# Side-chain choices in a minibinder against a STAS/SEC14 domain protein

The target is a STAS/SEC14 domain-containing protein from Myxococcota, or possibly one domain of it: MWRIEYDPGERLLTMRLRDHVGLVEMRALNRAHARALEATGGDGFRVFVDLRGLHPLDTPSAELLADMKRVAMALEGYGGRAVLVDSATVAMQQRNTTLEDGGDPRELITLEPSEADRWLSS

The starting minibinder has 74 residues: MDADLREFVREVREALPDSSIKVRLRFDDDGPELELVYRADGVSEEDARAVFAKIKALAEARFPGRDIRLRLYL

Folding the sequences together gives this model.
């Protein structure tokens, strides 16, 4: 299951992925993500991604998710990302993806819902 | 749709009162082309309905005949 939302009042793009997400679903999410980025309208925005309970992605699906991250980071209005995960392995994988793109000091990767809540409230 | 969506979001932001009312543009894998989720917290039902009606009118003007869903949660 996937869902993507944009809150124009909070300027927050939210993504939720859980359970099985196959390549067909990931391609649909990628299209929806592009539309959500258009909705930011060149304004400042932040991204929150909840990956808890996501089953392993196949390689092309993982590459699409990495591409979505890269596209958002490249926008002038990009103001940072928080990623909520449920394992240290997934946390490391997410950090490594960001390092491959040159690093992002405005990215938080956390296993703790309370840390994510504080980031959302900031 | 892209230019219309950008202008619609700007209009929605301008129509929102201070932080008491939240609107989310939702995209799901099996849902409508665009779903607007409207939630009011700490605002009267009358005020929430007035803002919702305004947002609905903006959506209908920008996306005539499109598969757009609007939901109000109080």
């Amino acid at each position: 299951m996937w869902r993507i939302e944009y809150d124009p009042g909070e300027r927050l793009l939210t993504m939720r992925l859980r359970d099985h997400v196959g390549l067909v679903e990931m391609r649909a999410l990628n299209r929806a993500h592009a539309r959500a980025l258009e909705a930011t309208g060149g304004d400042g925005f932040r991204v929150f991604v909840d990956l808890r309970g996501l089953h392993p992605l196949d390689t092309p699906s993982a590459e699409l998710l990495a591409d979505m991250k890269r596209v958002a980071m490249a926008l002038e209005g990009y103001g940072g990302r928080a990623v909520l995960v449920d394992s240290a392995t997934v946390a490391m994988q997410q950090r490594n993806t960001t390092l491959e793109d040159g690093g992002d000091p405005r990215e938080l990767i956390t296993l703790e819902p309370s840390e994510a809540d504080r980031w959302l409230s900031s | 749709m892209d230019a219309d969506l950008r202008e619609f979001v700007r209009e929605v932001r301008e129509a929102l009162p201070d932080s008491s009312i939240k609107v989310r543009l939702r995209f799901d894998d099996d849902g409508p082309e665009l779903e607007l989720v409207y939630r009011a917290d700490g605002v009267s039902e009358e005020d929430a309905r007035a803002v919702f009606a305004k947002i609905k009118a903006l959506a209908e003007a920008r996306f005539p005949g499109r598969d757009i869903r609007l939901r109000l949660y109080l």

The site comprises the target's first strand (Met1 to Asp7), a neighbouring helix (Glu25 to Thr40) and the loops following each. The binder approaches it with its own first strand and first helix. All structures and binding effects here are calculated, and only experiments could confirm them. Each design modifies the working design, meaning the best one so far.

## 1. L25F+D29E

Binder Leu25 pairs its backbone with target Tyr6 and touches Pro8, while binder Asp29, in a loop, rests on target Trp2. What happens when both grow larger?

Predicted affinity increases, and this becomes the working design. Both positions keep their contacts, and binder Arg6 now meets target Glu38. The larger side chains may fit more snugly, but their contributions cannot be separated.

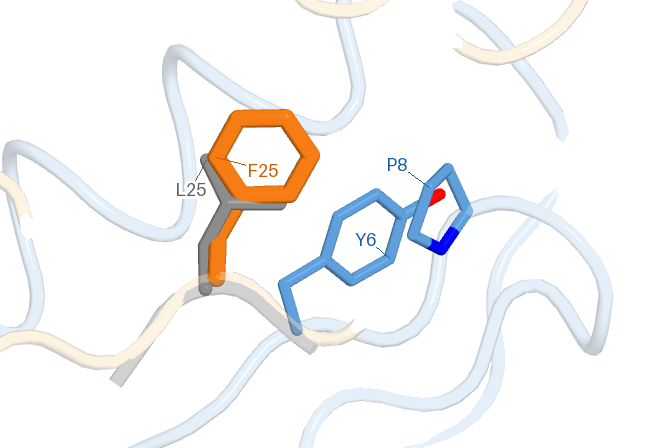
L25F is shown near target Tyr6 and Pro8, with the old side chain gray, the new one orange and target residues blue. The close-ups each come from a single predicted structure, whose polar contacts are dashed; the description keeps to bonds found in a majority of the models.

## 2. F25S

The binder's new Phe25 lies against target Pro8. Can serine take its place?

Computed binding goes down sharply, and Phe25 stays. No reliable pose emerges. Serine could still pair through its backbone, so the likely loss is hydrophobic bulk.

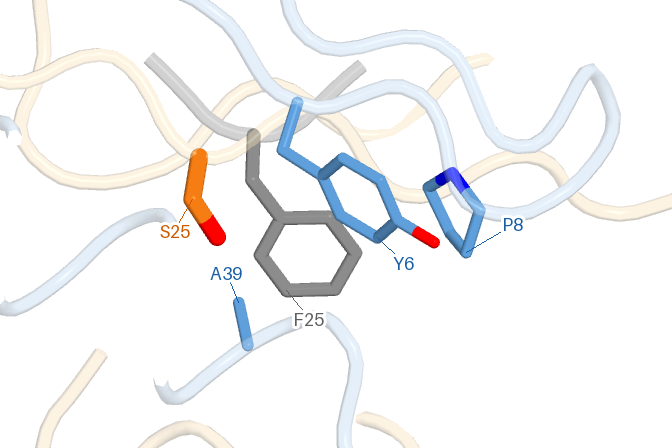
F25S is shown with target Tyr6, Pro8 and Ala39.

## 3. F27A

Binder Phe27, on the strand, pairs with target Ile4 and contacts Ala32, Arg35 and Ala36 of the target helix. What does removing its ring do?

The predicted effect is about neutral, and the edit is not kept. Ala27 retains the backbone bond and touches target Trp2. The binder shifts, and its Lys22 forms a salt bridge with target Asp43, so rearrangement may offset the missing ring.

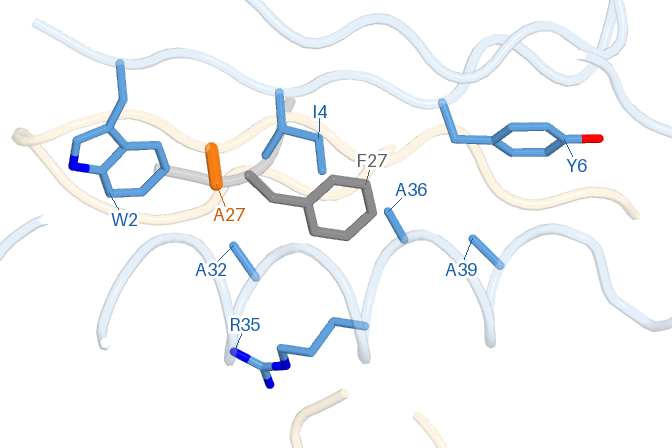
F27A is shown among target Trp2, Ile4, Ala32, Arg35 and Ala36.

## 4. R6H+F27L

Arg6 in the binder helix touches target Glu38 and Gly41, and binder Phe27 faces the target helix. How do histidine and leucine compare?

The modelled interface deteriorates, and neither edit is kept. With no dependable pose and two simultaneous changes, the cause is unclear.

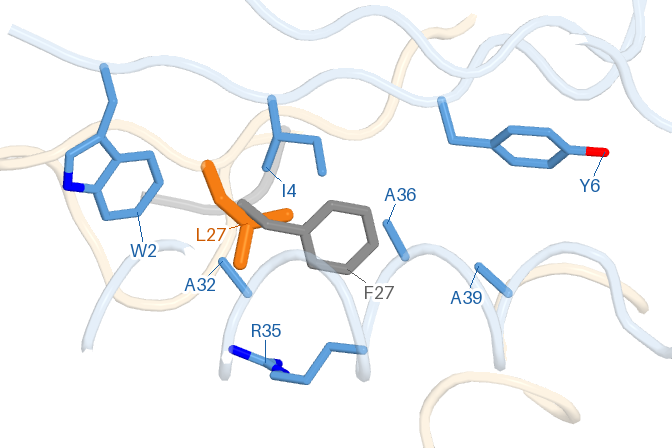
F27L is shown among target Trp2, Ile4, Ala32, Arg35 and Ala36.

## 5. M1Y

The binder's terminal Met1 only grazes target Glu38. Does tyrosine make a difference?

Predicted affinity is essentially unchanged, so methionine stays. Tyr1 finds no consistent contact, suggesting that this position contributes little.

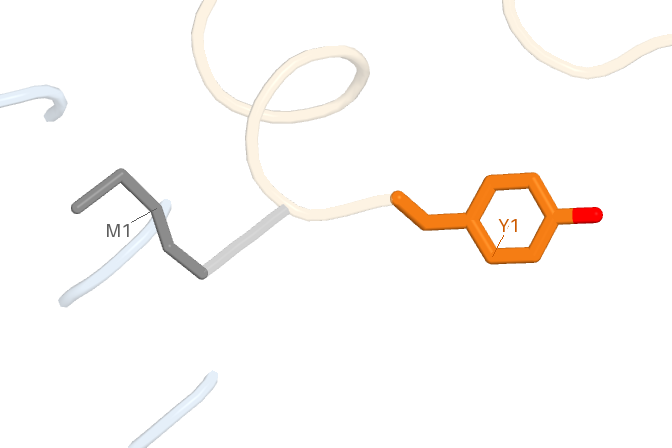
M1Y is shown with the old binder laid onto the new pose and no target residue close enough to draw.

## 6. L5R

Leu5 in the binder helix sits against target Ala39. What if it becomes arginine?

The predicted effect is strongly negative, and Leu5 remains. The binder cannot be placed reliably. A long, charged side chain probably suits this small nonpolar patch poorly.

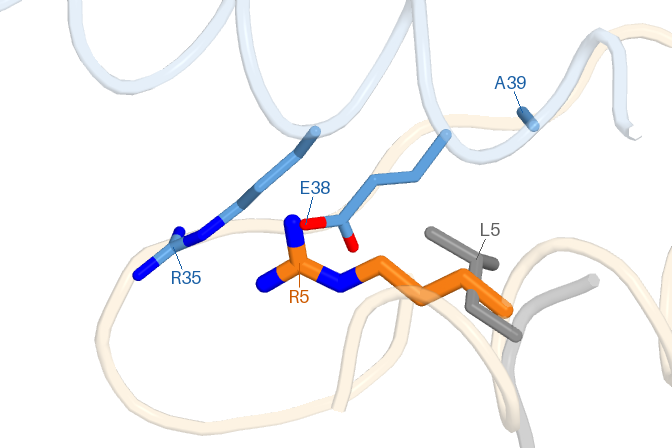
L5R is laid onto the earlier pose, beside target Arg35, Glu38 and Ala39.

## 7. R24P

Binder Arg24 lies across target Asp7. How does the strand respond to proline?

Predicted affinity decreases steeply, and Arg24 is retained. No convincing pose is found. Proline removes the positive charge and lacks a backbone NH, so it plausibly disrupts both the strand and its attraction to the acidic target surface.

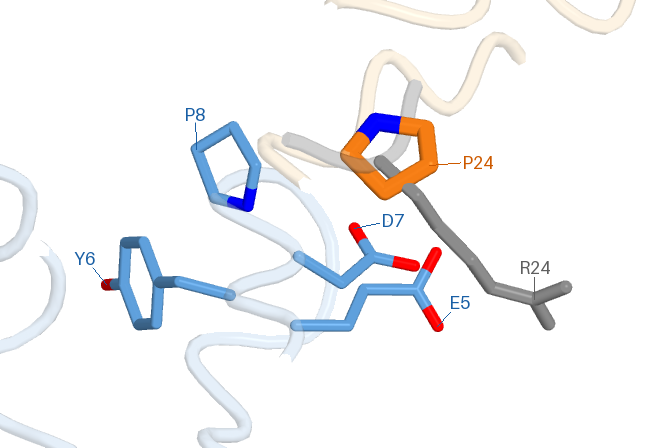
R24P is shown opposite target Glu5, Tyr6, Asp7 and Pro8.

## 8. V23K

Val23 on the binder strand lightly brushes target Tyr6, Asp7 and Pro8. What does lysine do here?

Computed binding goes down greatly, and the edit is dropped. There is no trustworthy pose to inspect, but lysine may bring a charge into a partly buried space.

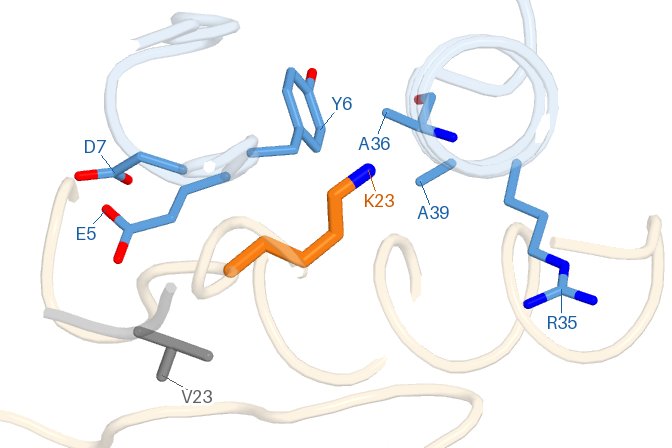
V23K is laid onto the earlier pose, near target Tyr6, Asp7 and Ala39.

## 9. D28E

In the working design, strand residue Asp28 makes only glancing contact with target Trp2. What follows from lengthening it by one methylene?

The modelled interface improves markedly, making this the working design. Glu28 lies against target Arg3 and forms a salt bridge with it. Next door, binder Glu29 gains a hydrogen bond to the backbone of target Met1 and contact with target Glu25. Since the charge is unchanged, reach is the likely advantage.

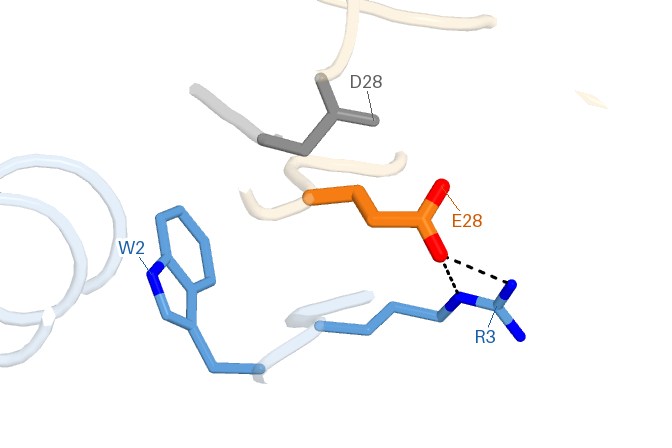
D28E is shown with target Trp2 and Arg3.

## 10. V23L

Binder Val23 still only skims target Tyr6, Asp7 and Pro8. How does leucine fare?

Predicted affinity increases substantially, and the edit joins the working design. Leu23 itself hardly touches target Pro8, and some nearby packing is lost. However, binder Arg13 now hydrogen-bonds to the backbone of target Thr40 and Gly41, and binder Ile21 pairs with target Gly9. Leucine may act indirectly, seating the helix and loop better through nonpolar packing that lysine would not supply as well.

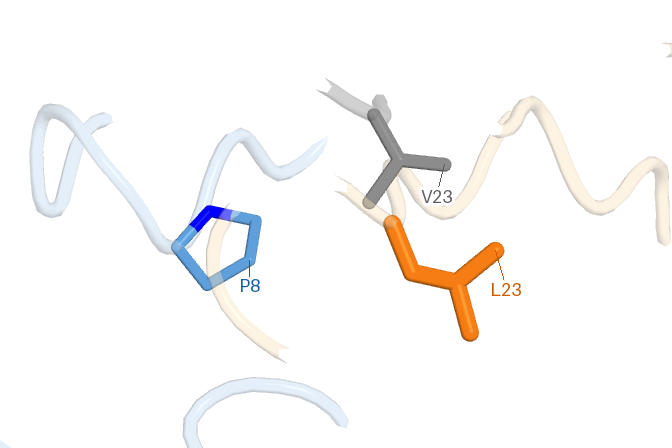
V23L is shown beside target Pro8.

## 11. R6L

Binder Arg6 is now only just in reach of target Glu38. What changes with leucine?

Computed binding holds about level, and Arg6 stays. Leu6 makes a backbone hydrogen bond to target Glu38 and touches Gly41, but these contacts bring no clear net gain.

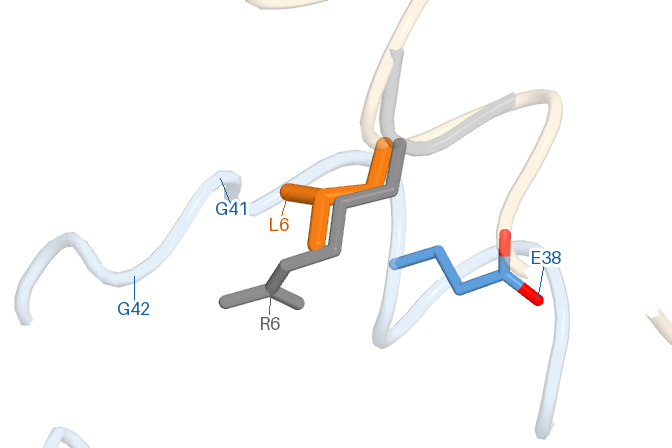
R6L is shown with target Glu38, Gly41 and Gly42.

## 12. F27E

Binder Phe27 now nestles among target Trp2, Ala32, Arg35 and Ala36. What happens with glutamate there?

The modelled interface deteriorates severely, so Phe27 remains. Glu27 forms a salt bridge with target Arg35 but loses Ala36, and the hydrogen bonds gained in design 10 disappear. The bridge probably cannot repay the cost of stripping water from a carboxylate in a largely nonpolar pocket.

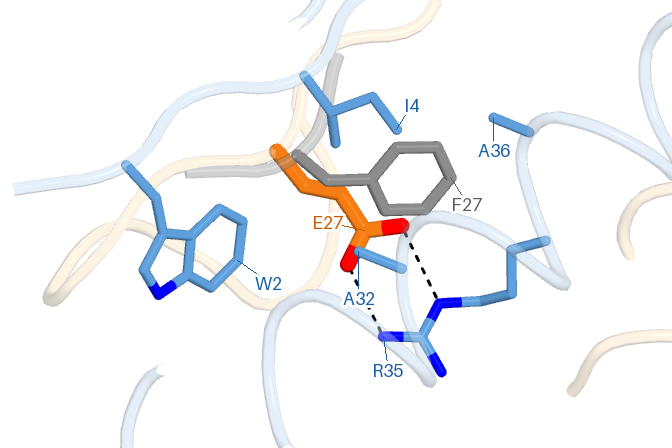
F27E is shown among target Trp2, Ile4, Ala32, Arg35 and Ala36.

## 13. E29M

Binder Glu29 hydrogen-bonds to the backbone of target Met1 and Trp2, and lies against Trp2 and the target's similarly charged Glu25. Can methionine substitute?

The predicted effect is roughly neutral, and Glu29 is kept. Met29 preserves backbone pairing with target Trp2 and contacts Met1, Trp2 and Glu25. Added packing and relief from repulsion may balance the lost side-chain hydrogen bonds.

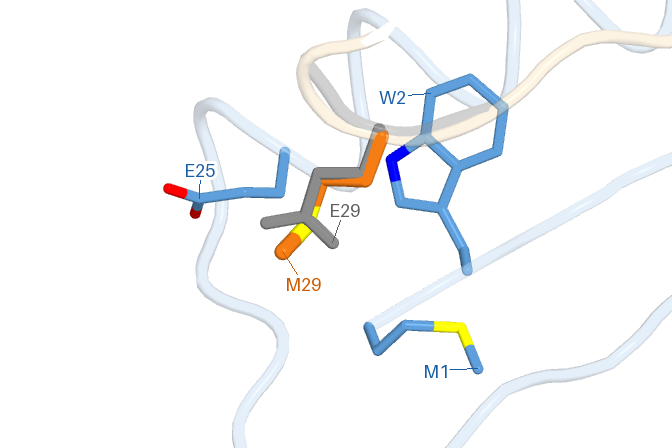
E29M is shown with target Met1, Trp2 and Glu25.

## 14. E29I

What if binder Glu29, with those same contacts around target Trp2, becomes isoleucine?

Predicted affinity decreases sharply, and the edit is discarded. Ile29 has no stable target contact, and binder Arg13 and Ile21 lose their hydrogen bonds to the target. Since methionine is tolerated, branching next to the backbone is a likelier cause than loss of charge.

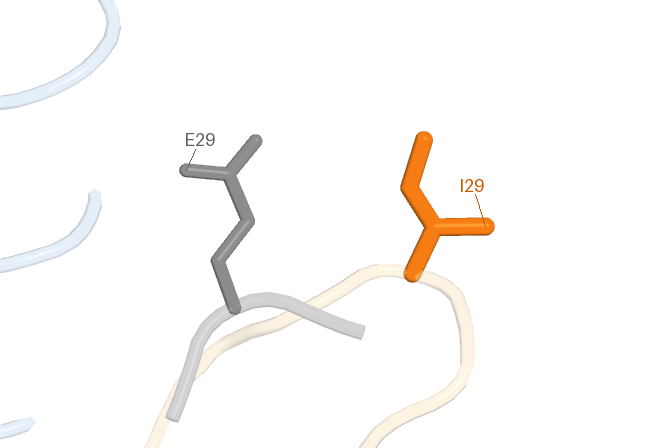
E29I is shown with the old binder laid onto the new pose and no target residue near enough to draw.

## 15. R6N+I21H

Binder Arg6 grazes target Glu38, while Ile21 in the binder loop pairs with target Gly9. What comes of replacing both?

Computed binding goes down, and the working design stands. Asn6 makes only faint contacts, His21 makes no lasting ones, and binder Arg13 loses its bonds to the target backbone. The loop change may be responsible, but this pair does not isolate it.

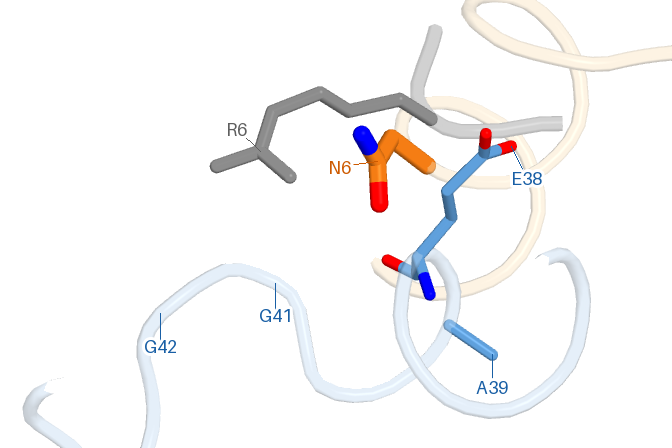
R6N is shown with target Glu38, Ala39, Gly41 and Gly42.

## 16. F27D

Binder Phe27 fills the space between target Trp2 and the target helix. How does aspartate behave there?

The predicted effect is heavily negative, and Phe27 stays. The pose shifts: Asp27 meets target Ala28 and forms a salt bridge with target Arg31, giving up the backbone bond to Ile4. As with glutamate, the pocket appears inhospitable to an acid.

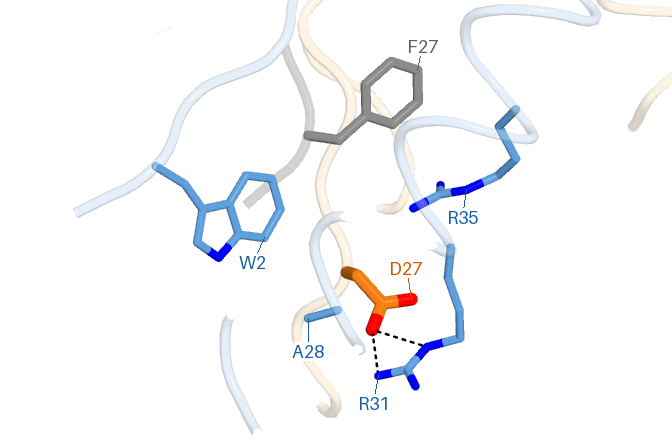
F27D is shown near target Trp2, Ala28, Arg31 and Arg35, with the old binder laid onto the new pose.

## 17. S20V+F27V

Binder Ser20, in a loop, scarcely reaches target Pro8, while binder Phe27 contacts target Trp2, Ala32, Arg35 and Ala36. What does valine at both positions do?

The modelled interface deteriorates greatly, and neither edit is kept. Val20 remains peripheral, while Val27 loses target Arg35 and Ala36. Poorer pocket filling is plausible, but the edits are not separated, and alanine's earlier tolerance shows that size alone is an incomplete explanation.

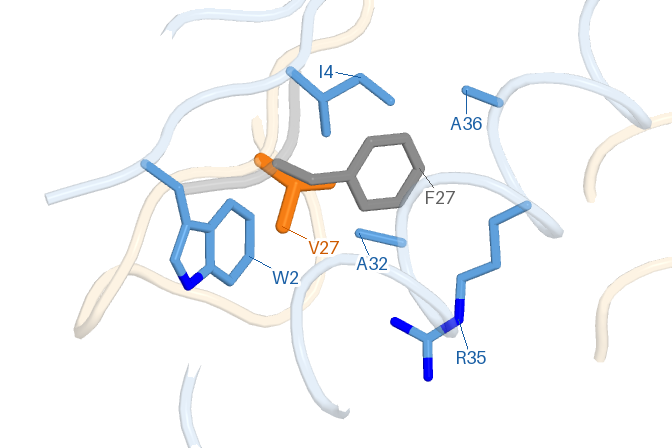
F27V is shown among target Trp2, Ile4, Ala32, Arg35 and Ala36.

## What this target wants

The best design carries V23L+L25F+D28E+D29E, and its predicted binding is far better than that of the start: MDADLREFVREVREALPDSSIKLRFRFEEDGPELELVYRADGVSEEDARAVFAKIKALAEARFPGRDIRLRLYL

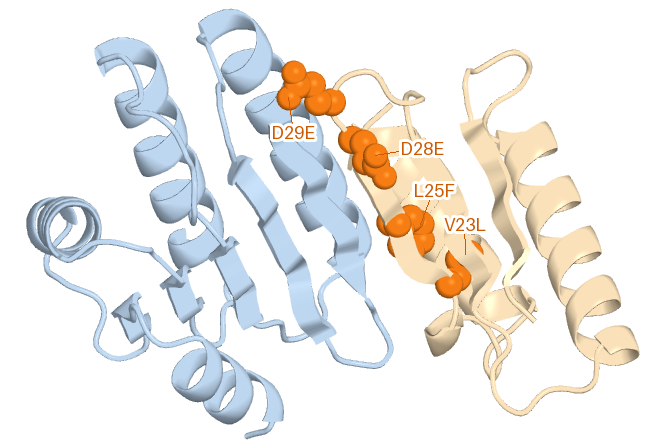
The final complex shows the target in pale blue and the binder in pale orange, with side chains that differ from the start as orange spheres.

The predictions favor a binder that pairs along the target's first strand and adjoining loop, with binder positions 21, 25, 27 and 29 bonding to the backbone of target Gly9, Tyr6, Ile4 and Trp2, respectively. Complementary charges accompany this pairing: binder Arg24 and Arg26 face target Glu5 and Asp7, binder Glu28 reaches target Arg3, and binder Arg13 meets target Asp43.

They also favor nonpolar binder residues against the target helix, namely Leu5, Val9, Phe25 and Phe27, with Leu23 apparently in a supporting role. Binder position 29 suits a long, unbranched side chain, while positions 1 and 6 each tolerate the single edit tried. In the binder, the predictions argue against positive charge at 5 or 23, proline at 24, serine at 25, acids at 27 and isoleucine at 29.